Interviewer: The target is a HIRAN domain-containing protein from Dreissena polymorpha.

Its sequence is: MKKIVIRNKQVVGMHHYGRRALELLSTYHVKLKPNNPYDSMAVAVFDGLRKIGTLKRDCAKAVNEISLNKGKSRYLLRPLEEPIVRNRRTGPQQTCAIAFKIDESDISMVTTTAQMHTCIYIKVMELK

The starting nanobody, numbered sequentially along its chain, is: EVQLVESGGGLVQAGGSLRLSCVASGITFDDNIMAWYRQPPGNERDWVATILDDDTYYADSVKGRFTVSRDNAKNTLYLQMNSLEPEDTATYYCWDTWNKIWGQGTLVTVSS

In silico complex, binder last:
Amino acid sequence: MKKIVIRNKQVVGMHHYGRRALELLSTYHVKLKPNNPYDSMAVAVFDGLRKIGTLKRDCAKAVNEISLNKGKSRYLLRPLEEPIVRNRRTGPQQTCAIAFKIDESDISMVTTTAQMHTCIYIKVMELK
Amino acid sequence: EVQLVESGGGLVQAGGSLRLSCVASGITFDDNIMAWYRQPPGNERDWVATILDDDTYYADSVKGRFTVSRDNAKNTLYLQMNSLEPEDTATYYCWDTWNKIWGQGTLVTVSS
């Protein structure tokens, strides 16, 4: 088994759930939202059972494509910095990293998928 | 187990510089998300900087003055602090994000 870390992923929409920021000391999860009528590739961010945001669409596609090929996988999400507000209408966005485990036989597919997306920077790491 | 030990704190005049170190033991340091936090006297811990591999992120109050870096061969995280101001006075902590481990802290006092 290997650990994949996807860097520099933006989480948005936190203000729709009464938040200005993800807590830097906290761990969150990501889940696919295939039933989203506006985007079947949507990736939601959760704190336990509560949805608290989504990945930005371009980043969400890459994560979705990786996840769809792996079945169910628990994706951990950690904020890297405080959020930025670029526009009051769009609200805050916050840079995060996503980590998950994969079988070594899947590394080539994951790295190839990541190379097809300009927003994805992958680090393959050994599990201890 | 992972242990983090900070050092390099001390008393410095405003405008001066210090370099803090955080030595990790008991686990590989590389490619982990490491961060610096600081706790001013009587206040909560505030985020200062984060490093993941070569990517660095800074709080607005320290951008351009502080630089986070690491040396994986030495399992050491650094914080170079330049142009120090009295408002930088705090106990500085390193934080291992994936293992959720704090160091014990090192005190930095900036005098005017």

Designer: Every structure and binding outcome here is a computer prediction, not a measurement.

Interviewer: The first step is Y57G in the binder. What happens?

Designer: Predicted affinity is far lower. Y57, in CDR2, hydrogen-bonds to target N8 and lies against target L80, E81 and T95. Glycine has neither ring nor hydroxyl, which probably explains why no reliable binding arrangement emerges. The starting design remains the incumbent.

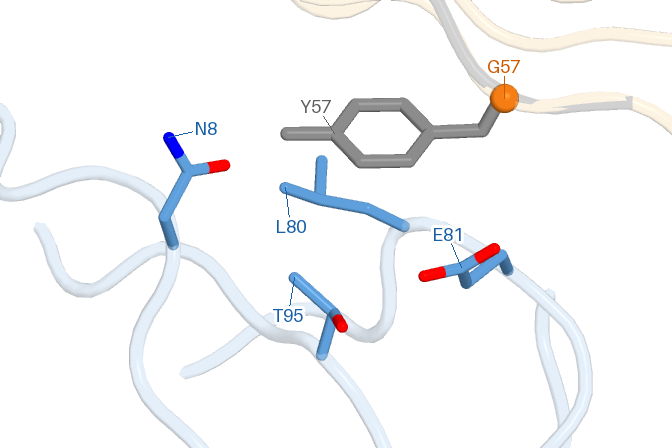
Y57G beside target N8, L80, E81 and T95, with the old side chain gray, the new one orange and target residues blue. Only one of the repeated predictions is pictured each time, with dashes for its possible hydrogen bonds; the text goes by what most predictions agree on, which may be fewer bonds.

Interviewer: What about I27V, in CDR1?

Designer: It ranks about the same and is not kept. Neither isoleucine nor the shorter valine makes a lasting contact with the target, so the missing carbon seems to matter little.

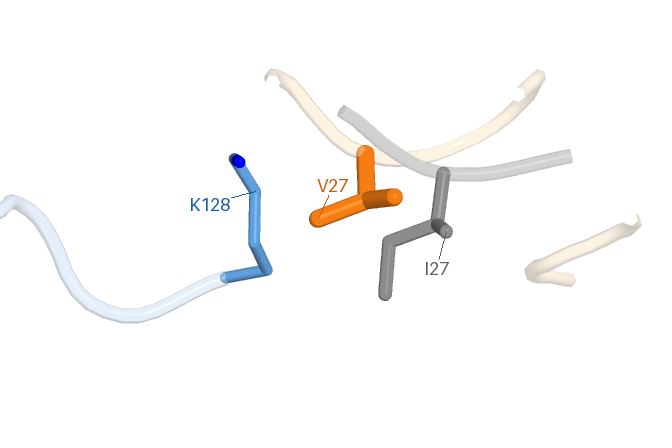
I27V, shown with target K128.

Interviewer: How does T50V fare?

Designer: It is predicted to destabilize the complex severely. T50, in CDR2, rests on target L80 and hydrogen-bonds to its backbone, whereas the variant cannot be placed with confidence. Valine is nearly the same size but has a methyl in place of the hydroxyl, suggesting that the hydrogen bond is what counts.

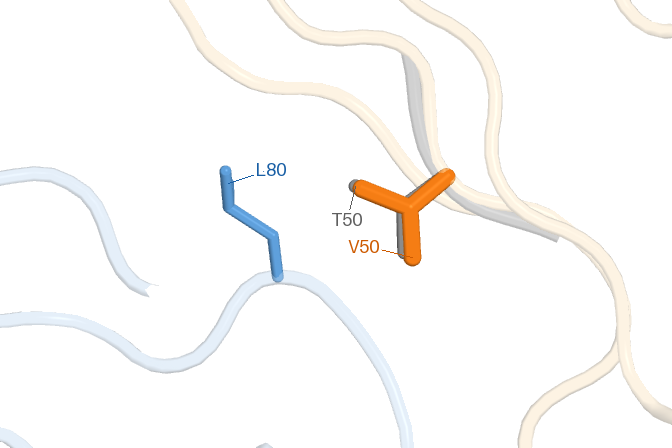
T50V beside target L80.

Interviewer: And W98F, in CDR3?

Designer: That ranks higher and becomes the incumbent. Tryptophan lies against target L76, R78 and A99, while phenylalanine only grazes target K3 and R78. Binder I33 gains contact with target R78, and binder T97 loses its backbone hydrogen bond to that arginine. A smaller ring may let the loops settle differently, but the contacts do not clearly explain the gain.

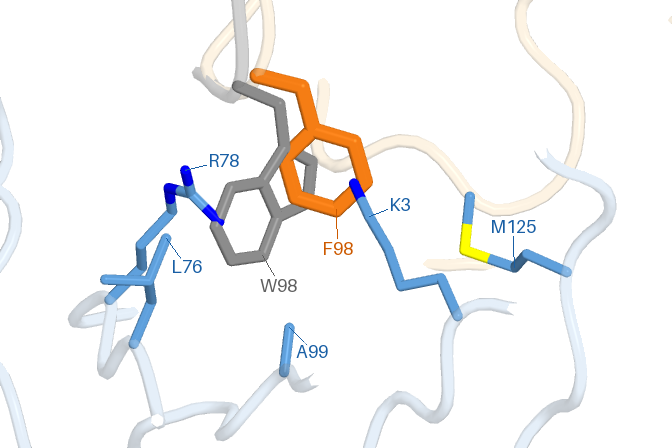
W98F among target K3, L76, R78, A99 and M125.

Interviewer: What does L52W/F98Y do to that design?

Designer: It ranks far lower, with no dependable pose. L52, in CDR2, sits against target R7 and L80, where tryptophan may be too bulky. The new hydroxyl at binder position 98 could also contribute, and this step cannot separate the two.

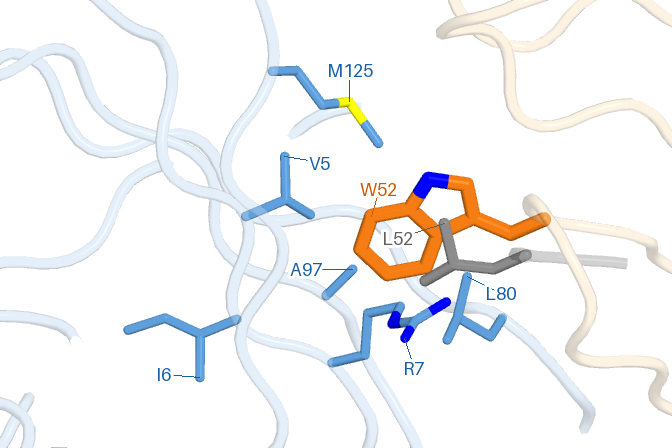
L52W near target V5, R7, L80 and A97.

Interviewer: And L52E/Y57G?

Designer: Predicted affinity falls sharply, and the binding geometry becomes uncertain. Glutamate puts a charge where leucine meets target R7 and L80, but Y57G is already very damaging alone, so this says little about glutamate.

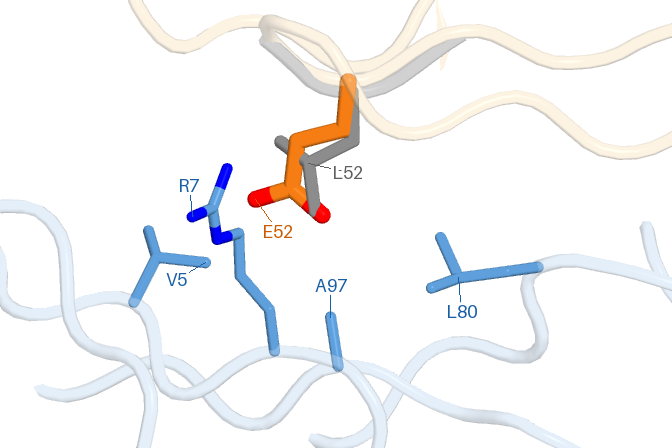
L52E with target V5, R7, L80 and A97.

Interviewer: What comes of I33F, in CDR1?

Designer: It ranks lower, so isoleucine stays. Both side chains lie against target R78 and L80, and binder D53 even gains packing against target R7. The contacts leave the loss unexplained, though the larger, flat ring may fit less comfortably.

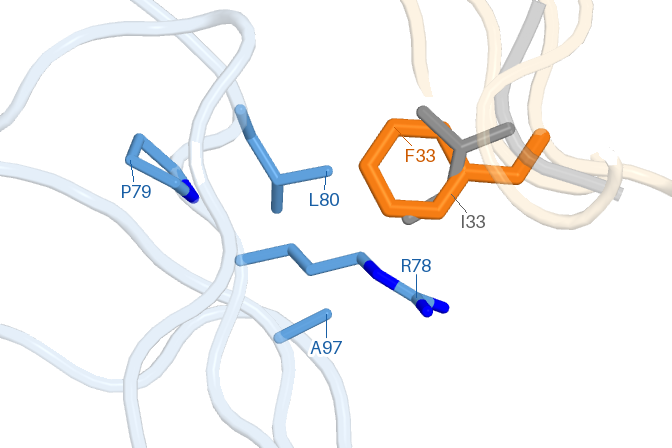
I33F beside target R78, P79, L80 and A97.

Interviewer: How about Y57K?

Designer: This substitution is predicted to destabilize the complex greatly, leaving no convincing pose. Lysine could in principle pair with target E81, but a flexible, charged chain apparently cannot replace a ring that covers target L80 and holds a hydroxyl toward target N8.

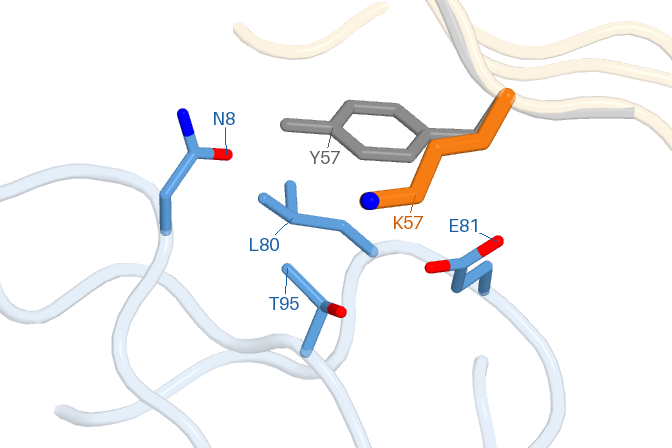
Y57K near target N8, L80, E81 and T95.

Interviewer: What is the result for T50V/F98L?

Designer: It ranks far below the incumbent and has no reliable placement. Binder F98 has only light contacts to lose, whereas valine again removes the hydroxyl that bonds to the backbone of target L80. That could account for the drop, leaving the effect of leucine unknown.

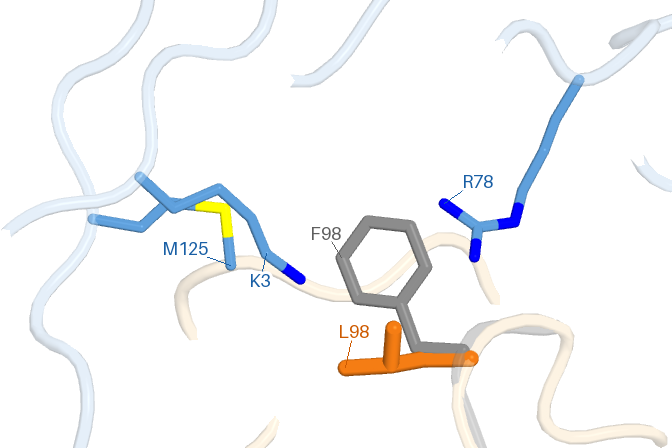
F98L with target K3, R78 and M125.

Interviewer: And T28G, in CDR1?

Designer: Predicted affinity is essentially unchanged, and the incumbent stands. Threonine's faint contact with target K128 disappears, while binder F98 settles against target K3. Position 28 looks peripheral.

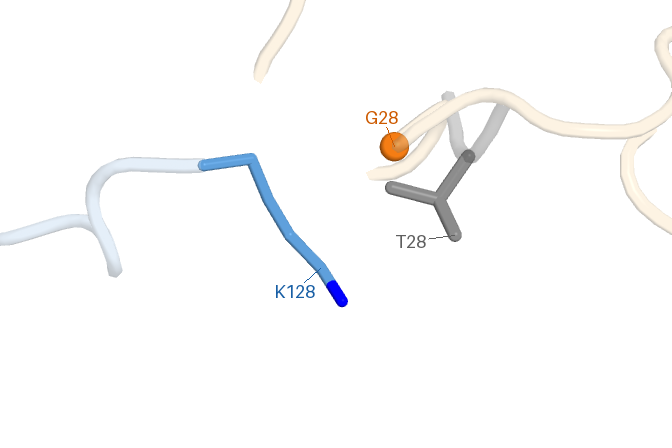
T28G, shown with target K128.

Interviewer: Where does Y57F/F98A land?

Designer: It ranks far lower. Binder F57 still lies against target L80, E81 and T95 but cannot hydrogen-bond to target N8, and binder A98 loses the light touch on target K3 and R78. The tyrosine hydroxyl may well matter, but either substitution or both could be responsible.

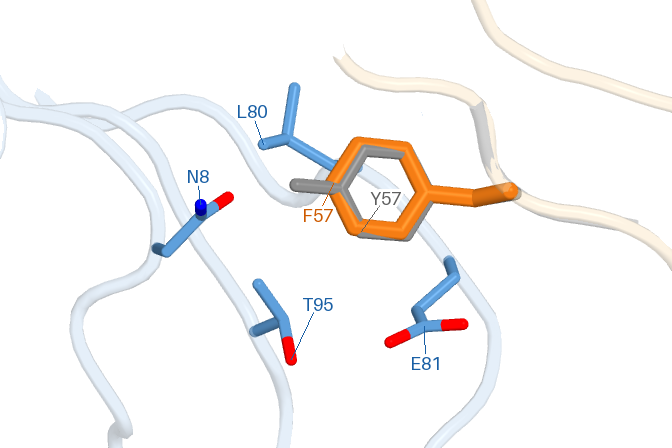
Y57F beside target N8, L80, E81 and T95.

Interviewer: What about N32D/T97H?

Designer: The pair is predicted to stabilize the complex and joins W98F in the incumbent. In CDR3, H97 keeps threonine's packing against target R78 and adds hydrogen bonds to the backbone of target L24 and S26. Binder K100 also gains one to the backbone of target L25. In CDR1, N32 brushes target M125, while D32 has no persistent partner. Histidine's longer reach and ring nitrogens plausibly suit this target loop, although neither substitution is tested alone.

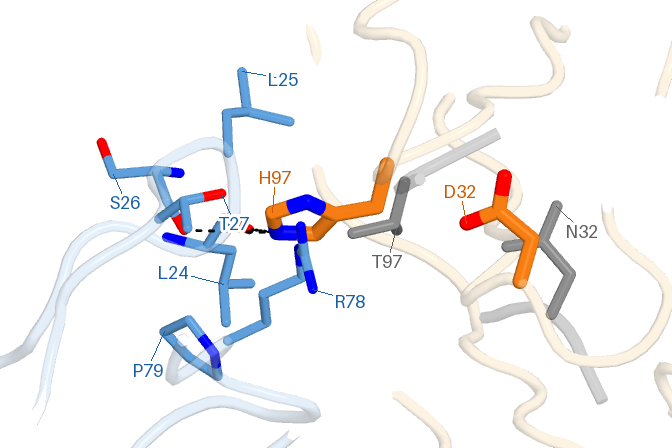
T97H and N32D, with target L24, L25, S26, T27 and R78.

Interviewer: How does F29L/Y57N compare?

Designer: Its predicted affinity is much lower, and no trustworthy pose emerges. F29, in CDR1, only skims target K128, so the likelier cause is at binder position 57. Asparagine can form hydrogen bonds but lacks tyrosine's reach and broad packing surface.

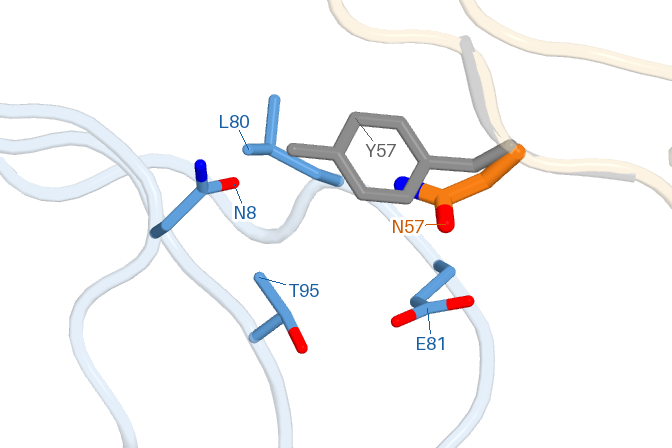
Y57N near target N8, L80, E81 and T95.

Interviewer: And F29V alone?

Designer: It ranks level with the incumbent and is not carried forward. The faint contact with target K128 goes. Binder D30 gains a salt bridge and a backbone hydrogen bond to target K123, but binder R70 brings a like charge close to that lysine, so the effects may cancel.

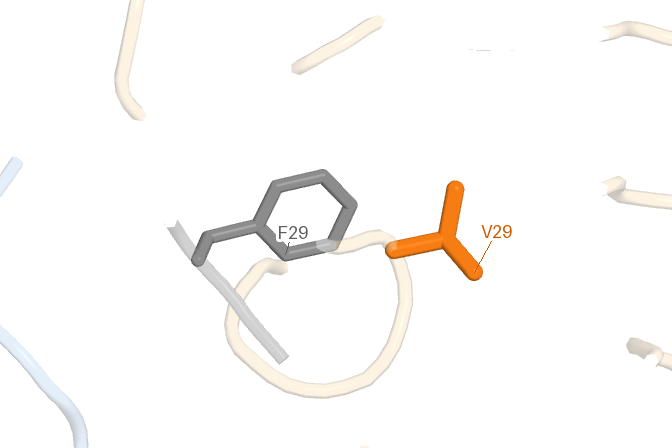
F29V in close-up, with no target residue near enough to draw.

Interviewer: What does L52A do?

Designer: It lowers predicted affinity. In the incumbent, leucine nestles against target V5, R7 and L80, while alanine scarcely reaches the latter two. The shorter side chain probably leaves a largely nonpolar patch underfilled.

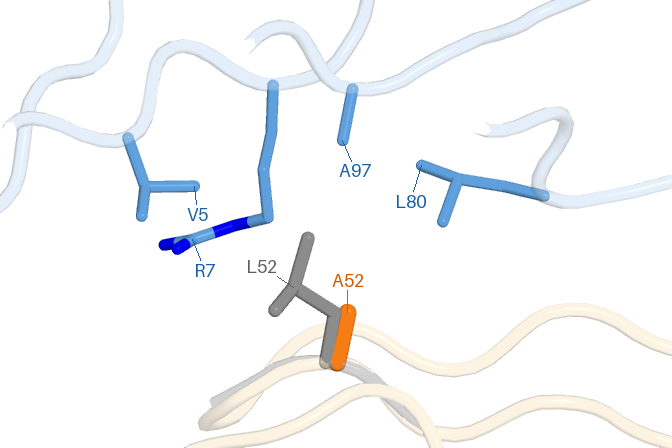
L52A beside target V5, R7, L80 and A97.

Interviewer: And D31T/Y57D?

Designer: That is predicted to destabilize the complex heavily, with no clear binding mode. D31, in CDR1, makes only glancing contact with target M125 in the incumbent. Aspartate at binder position 57 removes the ring and would put a negative charge near target E81, making it the stronger suspect.

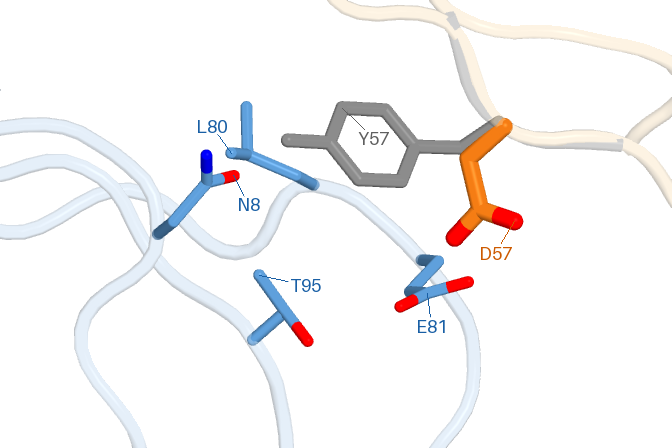
Y57D with target N8, L80, E81 and T95.

Interviewer: How does L52R/D55E turn out?

Designer: It ranks far lower and cannot be positioned reliably. Arginine would bring a positive charge beside target R7, where leucine offers nonpolar packing. Binder D55, also in CDR2, forms a salt bridge with that same residue, and the longer glutamate might misalign it. Either could hurt.

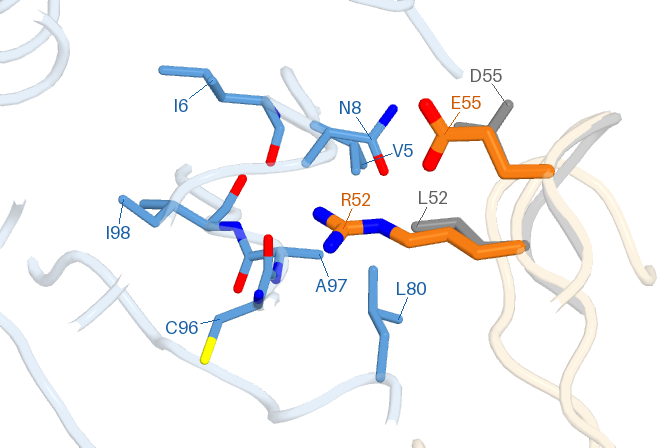
L52R and D55E, with target V5, N8, L80 and A97.

Interviewer: What about L52H?

Designer: Predicted affinity is far lower, again without a credible pose. Histidine fares worse than alanine, which suggests that a rigid, polar ring against target V5, R7 and L80 costs more than a gap does.

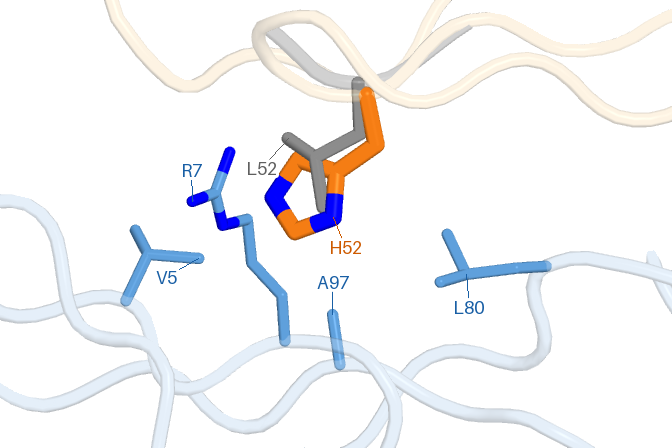
L52H near target V5, R7, L80 and A97.

Interviewer: And D54T, in CDR2?

Designer: It ranks higher and becomes the incumbent. Aspartate and threonine both just graze target R7, so direct contacts do not explain the gain. Removing the charge between binder D53 and D55 might ease repulsion within the loop, but that is conjecture.

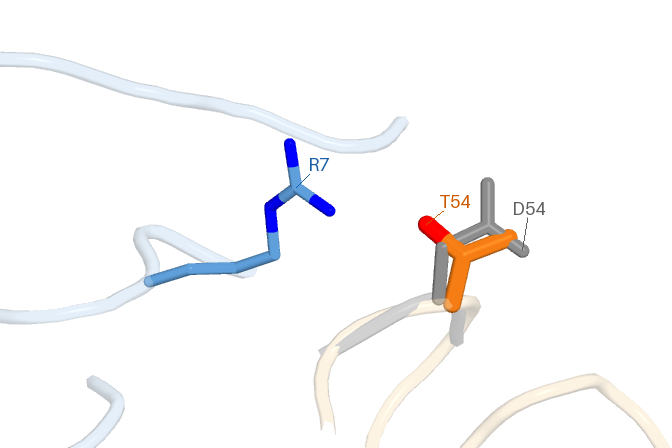
D54T beside target R7.

Interviewer: Which design is best overall?

Designer: The one carrying N32D/D54T/T97H/W98F. It ranks far higher than the start, and its interface is predicted with moderate confidence.

Its sequence is: EVQLVESGGGLVQAGGSLRLSCVASGITFDDDIMAWYRQPPGNERDWVATILDTDTYYADSVKGRFTVSRDNAKNTLYLQMNSLEPEDTATYYCWDHFNKIWGQGTLVTVSS

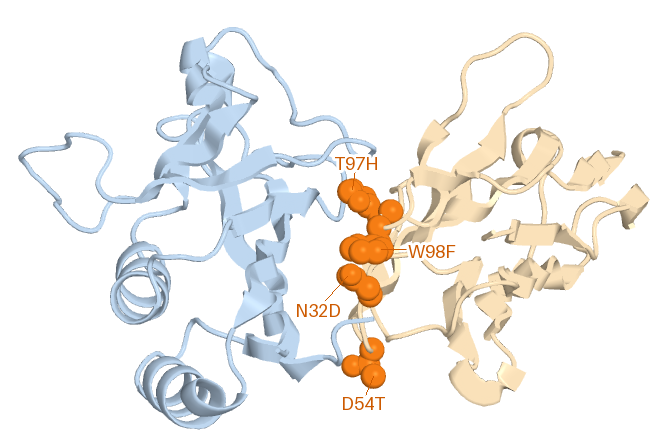
The final complex, with the target pale blue, the binder pale orange and side chains that differ from the start as orange spheres.

Interviewer: So what does this target want from a binder?

Designer: The predictions favor a closely fitted CDR2 around target L80. That means threonine at binder position 50 to bond to the target backbone, a medium-sized nonpolar leucine at 52, and tyrosine at 57 to pack while reaching target N8. Nearby, binder position 33 does better with isoleucine than phenylalanine.

They also favor acidic side chains facing the target's basic strands. In the final model, binder D53 and D55 pair with target R7, and binder D31 and D53 with target K123. Binder D30 and D32 now meet target K3, with D32 also reaching target R78. Acid is not preferred everywhere, since threonine ranks higher at binder position 54.

Along the target loop from L24 to T27, the favored design makes hydrogen bonds through H97 and K100. Binder Y37, W47, W95 and W102 add aromatic packing there, though no step tests them. At binder position 98, phenylalanine is preferred to tryptophan.

The predictions argue against removing the hydroxyl at binder position 50, putting a small residue or a polar ring at 52, or giving up the tyrosine at 57. The single substitutions at binder positions 27 to 29 make little difference.